Mutating a minibinder against a cyanophage beta-barrel protein

A site built from beta strands poses two chemical problems. An exposed strand edge offers backbone groups that need hydrogen-bond partners, while the adjoining sheet mixes glycines, hydrophobic side chains and charges that a binder must cover compatibly. The target here is a cyanophage outer membrane protein-like beta-barrel domain-containing protein.

Target sequence: MILKGIAATAATLALSGPALAGPFYANFERNDGFVGSQHGGAINELHVGVDGKLAENVSAYAQAGPAYLQPSSGDGDTQFSGKAGASVAISDSLGAYGEVSFLTGDDDASYGIKTGLRYDF

Starting 63-residue minibinder: GKSLIIEFTFAKSKSPAEAAFFFSKSLSEARRRGERILLAIEYYSYDPEEGTIYAILLRISEN

Co-folded model of the target and the binder:
Amino acid sequence: MILKGIAATAATLALSGPALAGPFYANFERNDGFVGSQHGGAINELHVGVDGKLAENVSAYAQAGPAYLQPSSGDGDTQFSGKAGASVAISDSLGAYGEVSFLTGDDDASYGIKTGLRYDF
Amino acid sequence: GKSLIIEFTFAKSKSPAEAAFFFSKSLSEARRRGERILLAIEYYSYDPEEGTIYAILLRISEN
Repeated sequence: MILKGIAATAATLALSGPALAGPFYANFERNDGFVGSQHGGAINELHVGVDGKLAENVSAYAQAGPAYLQPSSGDGDTQFSGKAGASVAISDSLGAYGEVSFLTGDDDASYGIKTGLRYDF
Repeated sequence: GKSLIIEFTFAKSKSPAEAAFFFSKSLSEARRRGERILLAIEYYSYDPEEGTIYAILLRISEN
């Protein structure tokens, strides 16, 4: 399959569970991927994670768990996924953040890196 | 007040569907936070020797 330069769109359902003991949490997320109006598949993720403040101006999180992939045709597949990230307040109005993530596969894993800046007016 | 957010997402995958999901998550997460997406640009590149898809998303949004 080849990506044809059409921007993918997504629909998502995210349900955060009640807080677990301490800084732990549970999260369920479903993302549906589309190429134009055609459904390309879905991923369902059930993660357990931890978050916290590492400093007054730094917060971080990590989460991981099973990921169920449902292609638009064919059998579903159970894999494992996770992400970890942090944010830092650089000043009263400027912050930065980053996140790394992974999704396993039968042969090779997929991974992602996000970086961003937030400016508050 | 309001916020302006600029985000770069890079993904590496051997599955086009999985690469697309990394980008779809960026958009979904922004919308879930209540952000209005002002610009989203996707770029995909395929390395035939490795069979690898590289993908970059630029998203600019406000909240």

The binder's first strand pairs with the target's last, from target Tyr111 to Phe121, and its helix lies across the sheet. All structures and binding effects here are computed estimates that only experiments could confirm. Each variant is made from, and compared with, the best design so far, called the template. Mutated residues always belong to the binder.

1. Lys25→Gln is likely to be neutral for binding, relative to the template. This helix position trades its salt bridge with target Glu45 for a hydrogen bond and adds packing against target Asn31. The exchange appears even, suggesting that a positive charge is dispensable here. Lys25 stays.

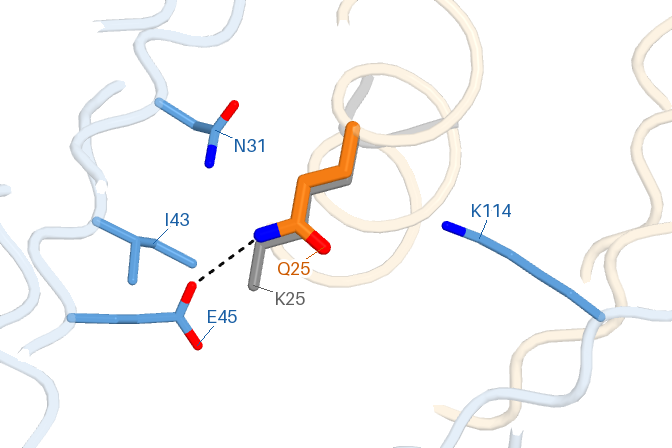
Lys25→Gln, with the old side chain in gray, the new one in orange, and target Asn31, Ile43, Glu45 and Lys114 in blue. Here and below, any dashes link polar atoms that lie close in one sampled model; the description keeps to bonds found in a majority of the models.

2. The predicted outcome of Ala11→Leu is a loss of binding. Both side chains, on the first strand, only graze target Tyr111 and Gly112, so the added bulk buys no contact. Binder Arg32 loses its packing against target Ala14, but the contacts offer no clear explanation. Ala11 stays.

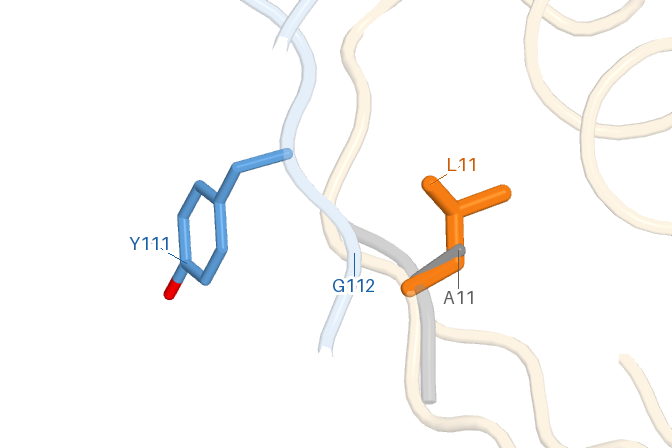
Ala11→Leu beside target Tyr111 and Gly112.

3. There is reason to expect that Asn63→Leu makes binding stronger. The terminal asparagine brushes target Arg118, whereas leucine has no steady partner, so the benefit is presumably indirect. The pose shifts: binder Glu7 and Thr9 gain a salt bridge and a hydrogen bond, respectively, to target Lys114, while several helix contacts disappear. This variant becomes the template.

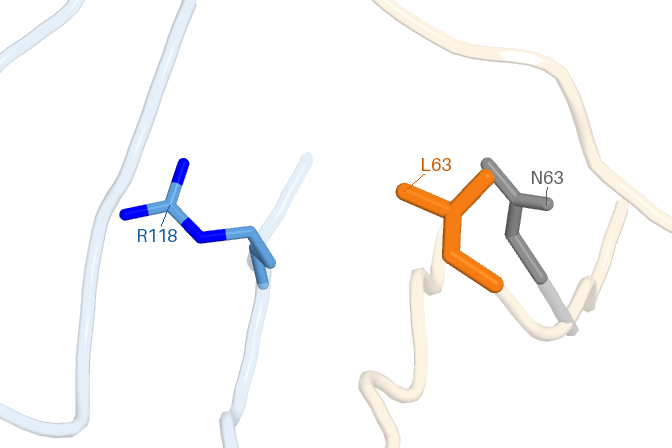
Asn63→Leu near target Arg118.

4. The Ala17→Trp variant is predicted to bind as well as the template. Alanine, early in the helix, rests on target Gly41, Ala42 and Ile43; in a shifted pose, tryptophan covers Gly40, Gly41, Leu69 and Pro71. The strand's polar links to target Lys114 are lost, perhaps offsetting the broader coverage. The mutation is not kept.

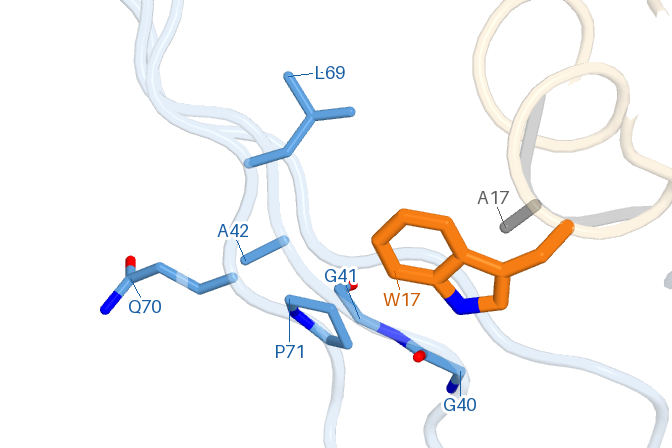
Ala17→Trp near target Gly40, Gly41, Leu69 and Pro71, with the old binder laid onto the new pose.

5. Phe21→Arg with Ser24→Arg is likely to be detrimental to binding. In this template, the Phe21 ring lies against target Glu45, His47, Ser81 and Lys83; arginine contacts Ile43 and forms a salt bridge with Glu45. Position 24 gives up hydrogen bonds to target Glu29, Lys83 and Lys114 for contact with Ala10. The new charge pairing apparently cannot repay these losses, though either mutation could be responsible. Both are dropped.

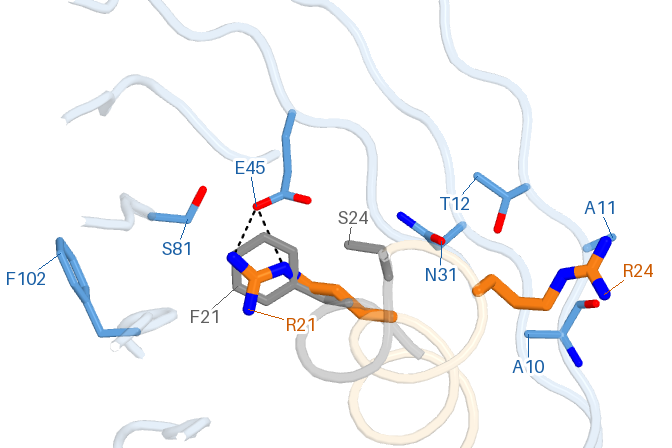
Phe21→Arg and Ser24→Arg, with target residues including Ala10, Glu45 and Ser81.

6. The predicted outcome of Glu7→Pro is a large loss of binding. Glutamate, midway along the first strand, hydrogen-bonds to target Tyr97 and pairs with Lys114, whereas proline makes only glancing contacts. Proline also lacks an amide hydrogen and may distort the strand, consistent with binder Lys12 losing its backbone bond to target Tyr111. Glu7 stays.

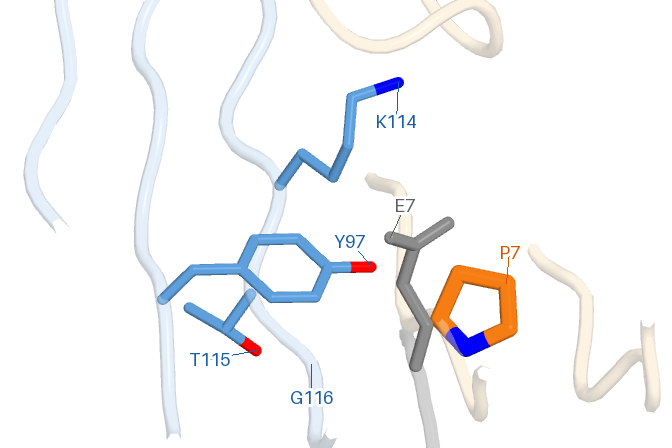
Glu7→Pro beside target Tyr97, Lys114, Thr115 and Gly116.

7. There is reason to expect that Ala17→Glu with Glu18→Arg strengthens binding. The pose shifts, and position 17 exchanges its packing for a light touch on target Gly40. Glu18 contacts target Ile43, Leu103 and Ser110; Arg18 instead lies along Leu69 and Leu103, forms a salt bridge with Asp77 and hydrogen-bonds to the Thr104 backbone. A long chain with a cationic tip plausibly suits this hydrophobic patch with an acidic rim, although the mutations are not tested separately. Both enter the template.

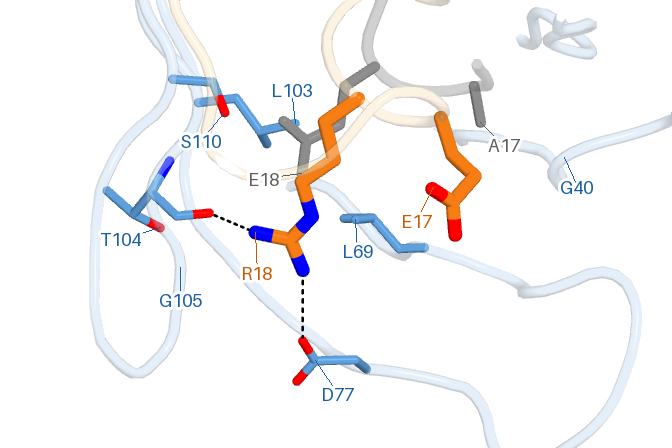
Glu18→Arg and Ala17→Glu, with target Gly40, Leu69, Asp77, Leu103 and Thr104.

8. The variant carrying Glu7→Thr and Tyr44→Asp is predicted to be a far worse binder than the template. Threonine keeps the hydrogen bond to target Tyr97 and contact with Lys114, but loses the charge and the packing against Tyr97. Position 44, on the second strand, has no steady target contact either way. Binder Arg18 also loses its bond to target Thr104. These modest changes hardly explain so large a drop, and altered folding may contribute. Neither mutation is kept.

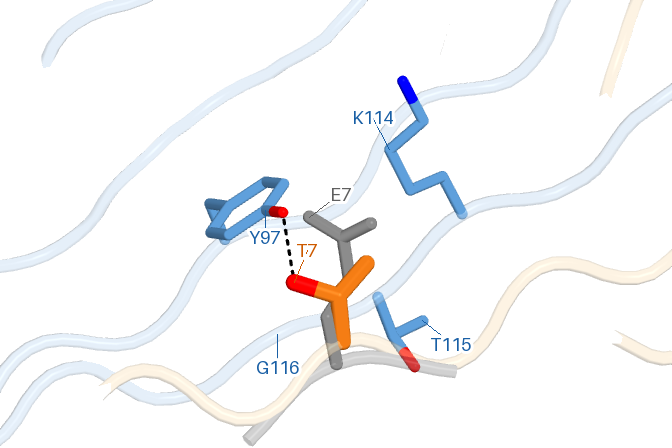
Glu7→Thr beside target Tyr97 and Lys114.

9. Glu17→Lys is likely to be detrimental to binding. Only a faint contact with target Gly40 disappears, which explains little. One possibility is that a positive charge sits poorly beside the binder's own Arg18. Glu17 stays.

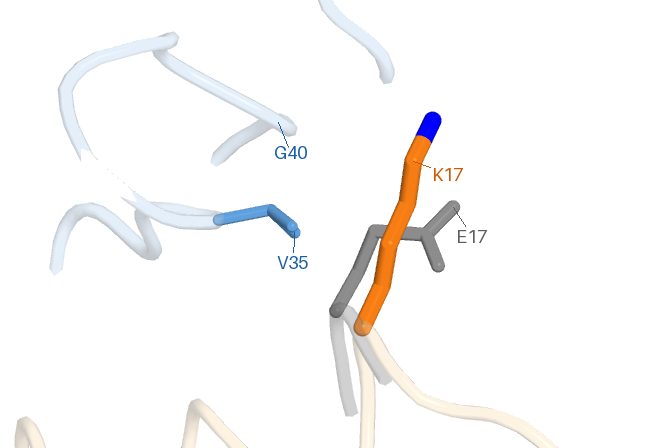
Glu17→Lys near target Val35 and Gly40.

10. The predicted outcome of Ala20→Asp is no real change in binding. This helix alanine has no steady partner, and aspartate merely skims target Ile6, Gly33 and Phe34. The position seems peripheral enough to tolerate a charge. The template is unchanged.

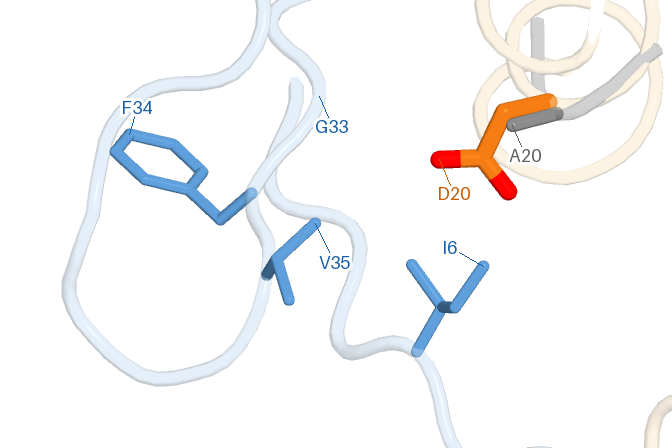
Ala20→Asp near target Ile6, Gly33, Phe34 and Val35.

11. There is reason to expect that Lys12→Ala with Lys25→Gly weakens binding. Position 12 keeps its backbone bond to target Tyr111, but Gly25 forfeits the salt bridge with target Glu45, and the pose shifts. Glycine also tends to destabilize helices, making it the likelier culprit, though the effects are not separated. Both lysines stay.

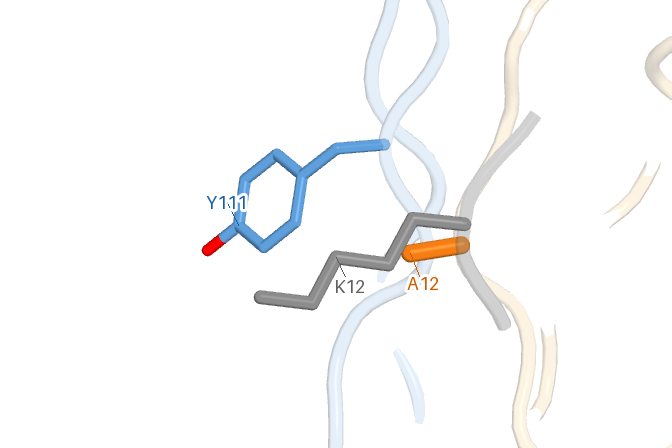
Lys12→Ala beside target Tyr111.

12. The variant with Lys2→Ile and Leu38→Phe is predicted to bind as well as the template. Position 2 holds target Phe121 through its backbone, which isoleucine does equally well, and position 38, on the second strand, has no steady target contact in either form. Neither mutation is adopted.

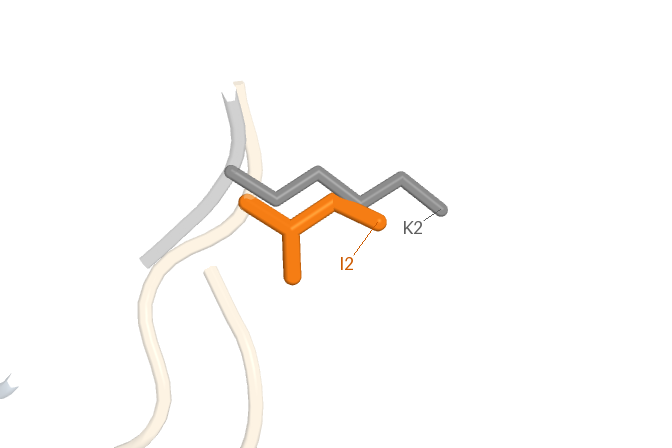
Lys2→Ile, with no target residue close enough to be drawn.

13. Lys25→Tyr with Leu27→Phe is likely to be beneficial for binding. Tyrosine replaces the salt bridge to target Glu45 with a hydrogen bond and packs against both Glu45 and Asn31. Binder Ser24 also gains contact with target Asn31 and a hydrogen bond to the Asp32 backbone. Position 27, also helical, loses a slight contact with target Ile6. The contacts point toward the tyrosine, but Phe27 could help from within the binder. Both are carried forward.

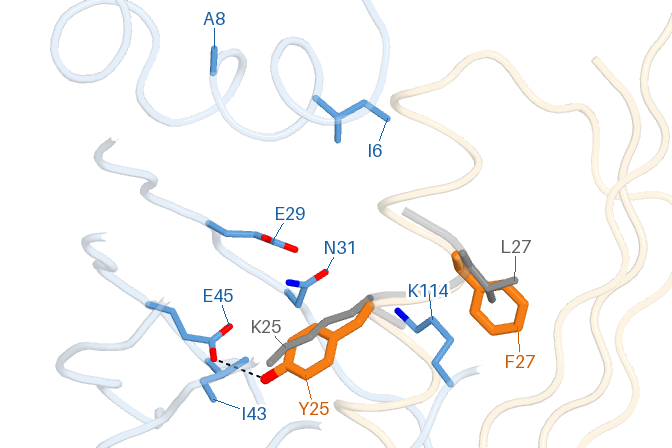
Lys25→Tyr and Leu27→Phe, with target residues including Ile6, Asn31 and Glu45.

14. The predicted outcome of Tyr25→Thr is a large loss of binding. Threonine hydrogen-bonds to target Lys114 but abandons Asn31 and Glu45, and the bond from binder Ser24 to target Asp32 goes too. Reach seems to matter: lysine, glutamine and tyrosine all engage Glu45, while glycine and threonine do not. Tyr25 stays.

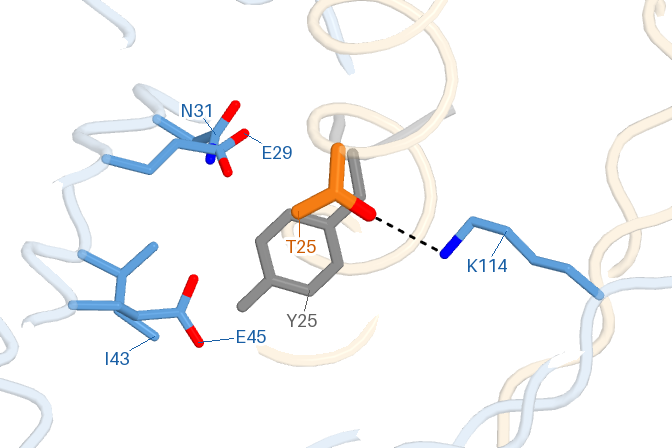
Tyr25→Thr among target Asn31, Glu45 and Lys114.

15. There is reason to expect that Glu7→Asn with Tyr44→Trp makes binding much weaker. In the template, Glu7 engages target Tyr97 and Lys114, and Tyr44 lightly touches target Phe34 and Val35. The variant yields no reliable arrangement of the complex, so its contacts cannot be interpreted or the loss assigned to either mutation. Both are discarded.

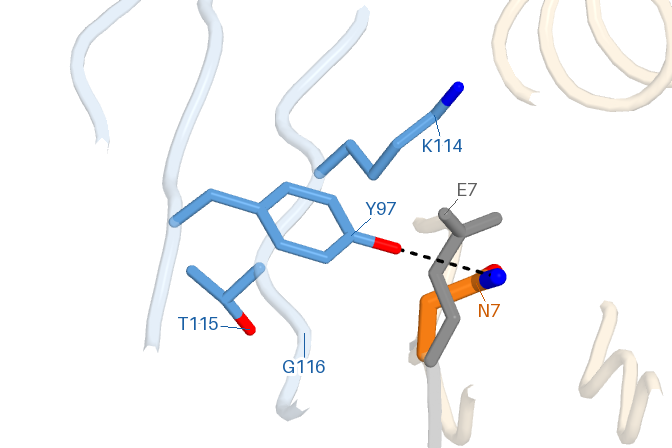
Glu7→Asn with target Tyr97, Lys114, Thr115 and Gly116.

16. The variant with Lys12→Gly and Glu29→Ala is predicted to be a far worse binder. Gly12 retains the backbone bond to target Tyr111, though it may loosen the strand. On the helix, Ala29 loses salt bridges to target Lys83 and Lys114, which probably outweigh any relief of repulsion from target Glu99. The pose shifts and other helix contacts are lost. Either mutation may contribute, and neither is kept.

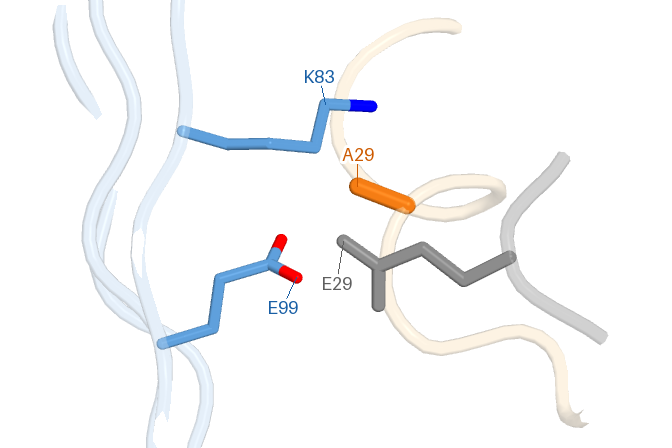
Glu29→Ala near target Lys83 and Glu99, with the old binder laid onto the new pose.

17. Thr9→Ser with Phe21→Ile is likely to be detrimental to binding. Position 9 grazes target Ile113 and Lys114 in both forms. Phe21 now spans target Gly33, Gly41, Ala42, Ile43 and Leu69, whereas isoleucine holds only Ile43. Glycines leave a flat surface that suits a ring, so lost coverage is a plausible cause, although it is not isolated. The template stands.

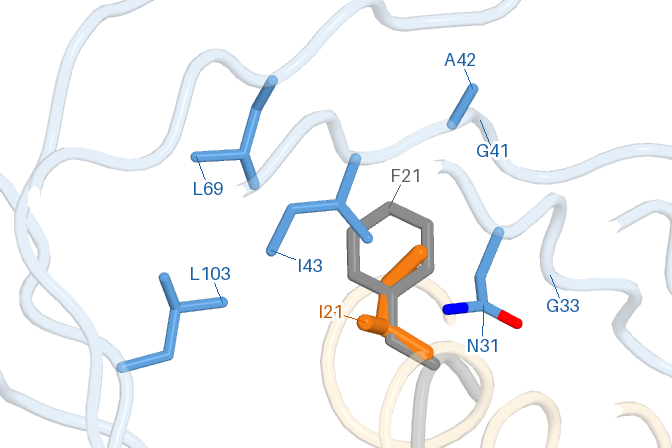
Phe21→Ile over target Gly33, Gly41, Ala42, Ile43 and Leu69.

18. The predicted outcome of Glu17→Leu is no real change in binding. Glutamate rests against target Gly40 in this template, and leucine adds Gly33, Gly41 and Pro71. As with tryptophan, extra hydrophobic contact here seems to bring no net benefit. Glu17 stays.

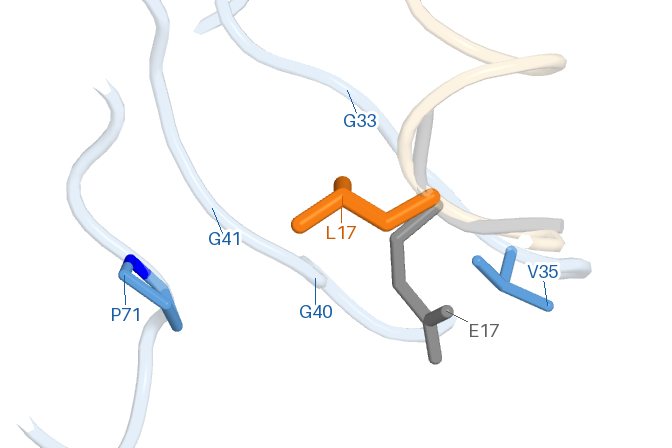
Glu17→Leu near target Gly33, Gly40, Gly41 and Pro71.

19. There is reason to expect that Ser13→Gly with Tyr44→Ile makes binding much weaker. Glycine removes the hydrogen bond from the end of the first strand to target Ser110. Ile44 contacts target Ala8 in place of Phe34 and Val35, and the pose shifts, costing binder Phe21, Ser24 and Tyr25 some of their contacts. The lost bond, added flexibility or altered folding could each contribute. Neither mutation is kept.

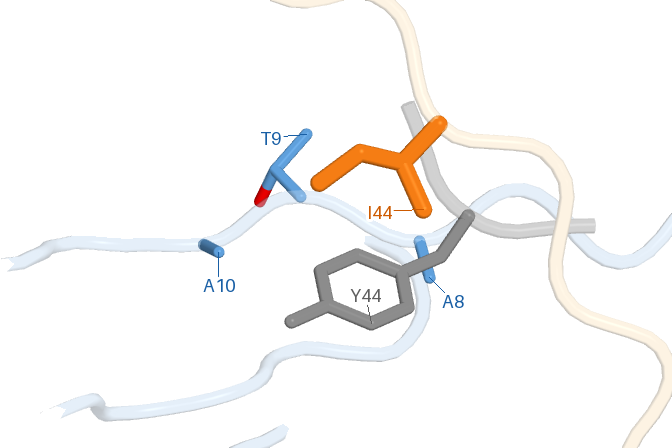
Tyr44→Ile near target Ala8, Thr9 and Ala10, with the old binder laid onto the new pose.

The best design is variant 13, carrying Ala17→Glu, Glu18→Arg, Lys25→Tyr, Leu27→Phe and Asn63→Leu. It is predicted to bind far better than the starting design, with a confidently modelled interface.

Final sequence: GKSLIIEFTFAKSKSPERAAFFFSYSFSEARRRGERILLAIEYYSYDPEEGTIYAILLRISEL

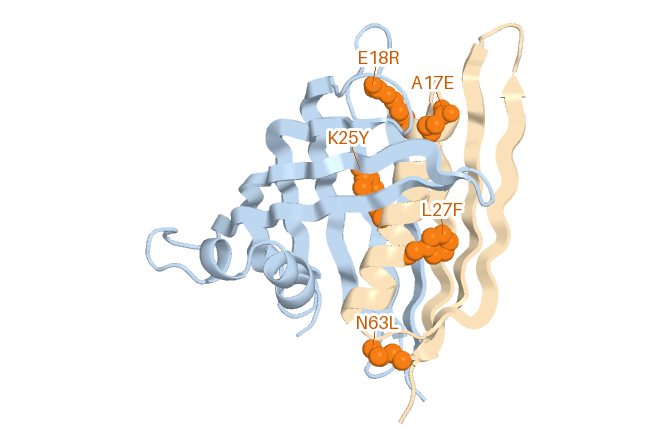
The final complex, with the target in pale blue, the binder in pale orange and the side chains that differ from the start as orange spheres.

For this target, the predictions favor an intact edge strand, with binder positions 2, 4, 6, 8, 10 and 12 pairing through their backbones with the target's last strand. Along it, they favor glutamate at 7 for target Tyr97 and Lys114, alanine over leucine at 11, and serine at 13 for target Ser110.

On the helix, they favor arginine at 18 to cross target Leu69 and Leu103 toward Asp77, and aromatic rings at 21 and 22 over the glycine-containing patches of the sheet. Position 25 needs a long side chain that can hydrogen-bond to target Glu45, with tyrosine the best candidate seen. Serine at 24 reaches the target's Asp32 backbone, and an acid at 29 meets target Lys83 and Lys114. Several of these preferences rest on paired mutations or modelled contacts alone. Leu63 and Phe27 are retained without steady target contacts.

The predictions argue against proline at 7, lysine at 17 and short side chains at 25, and they give no reward for hydrophobic bulk at 17. They also advise caution with new glycines and with replacing Tyr44, since every such variant is predicted to bind more weakly, though always alongside a second mutation.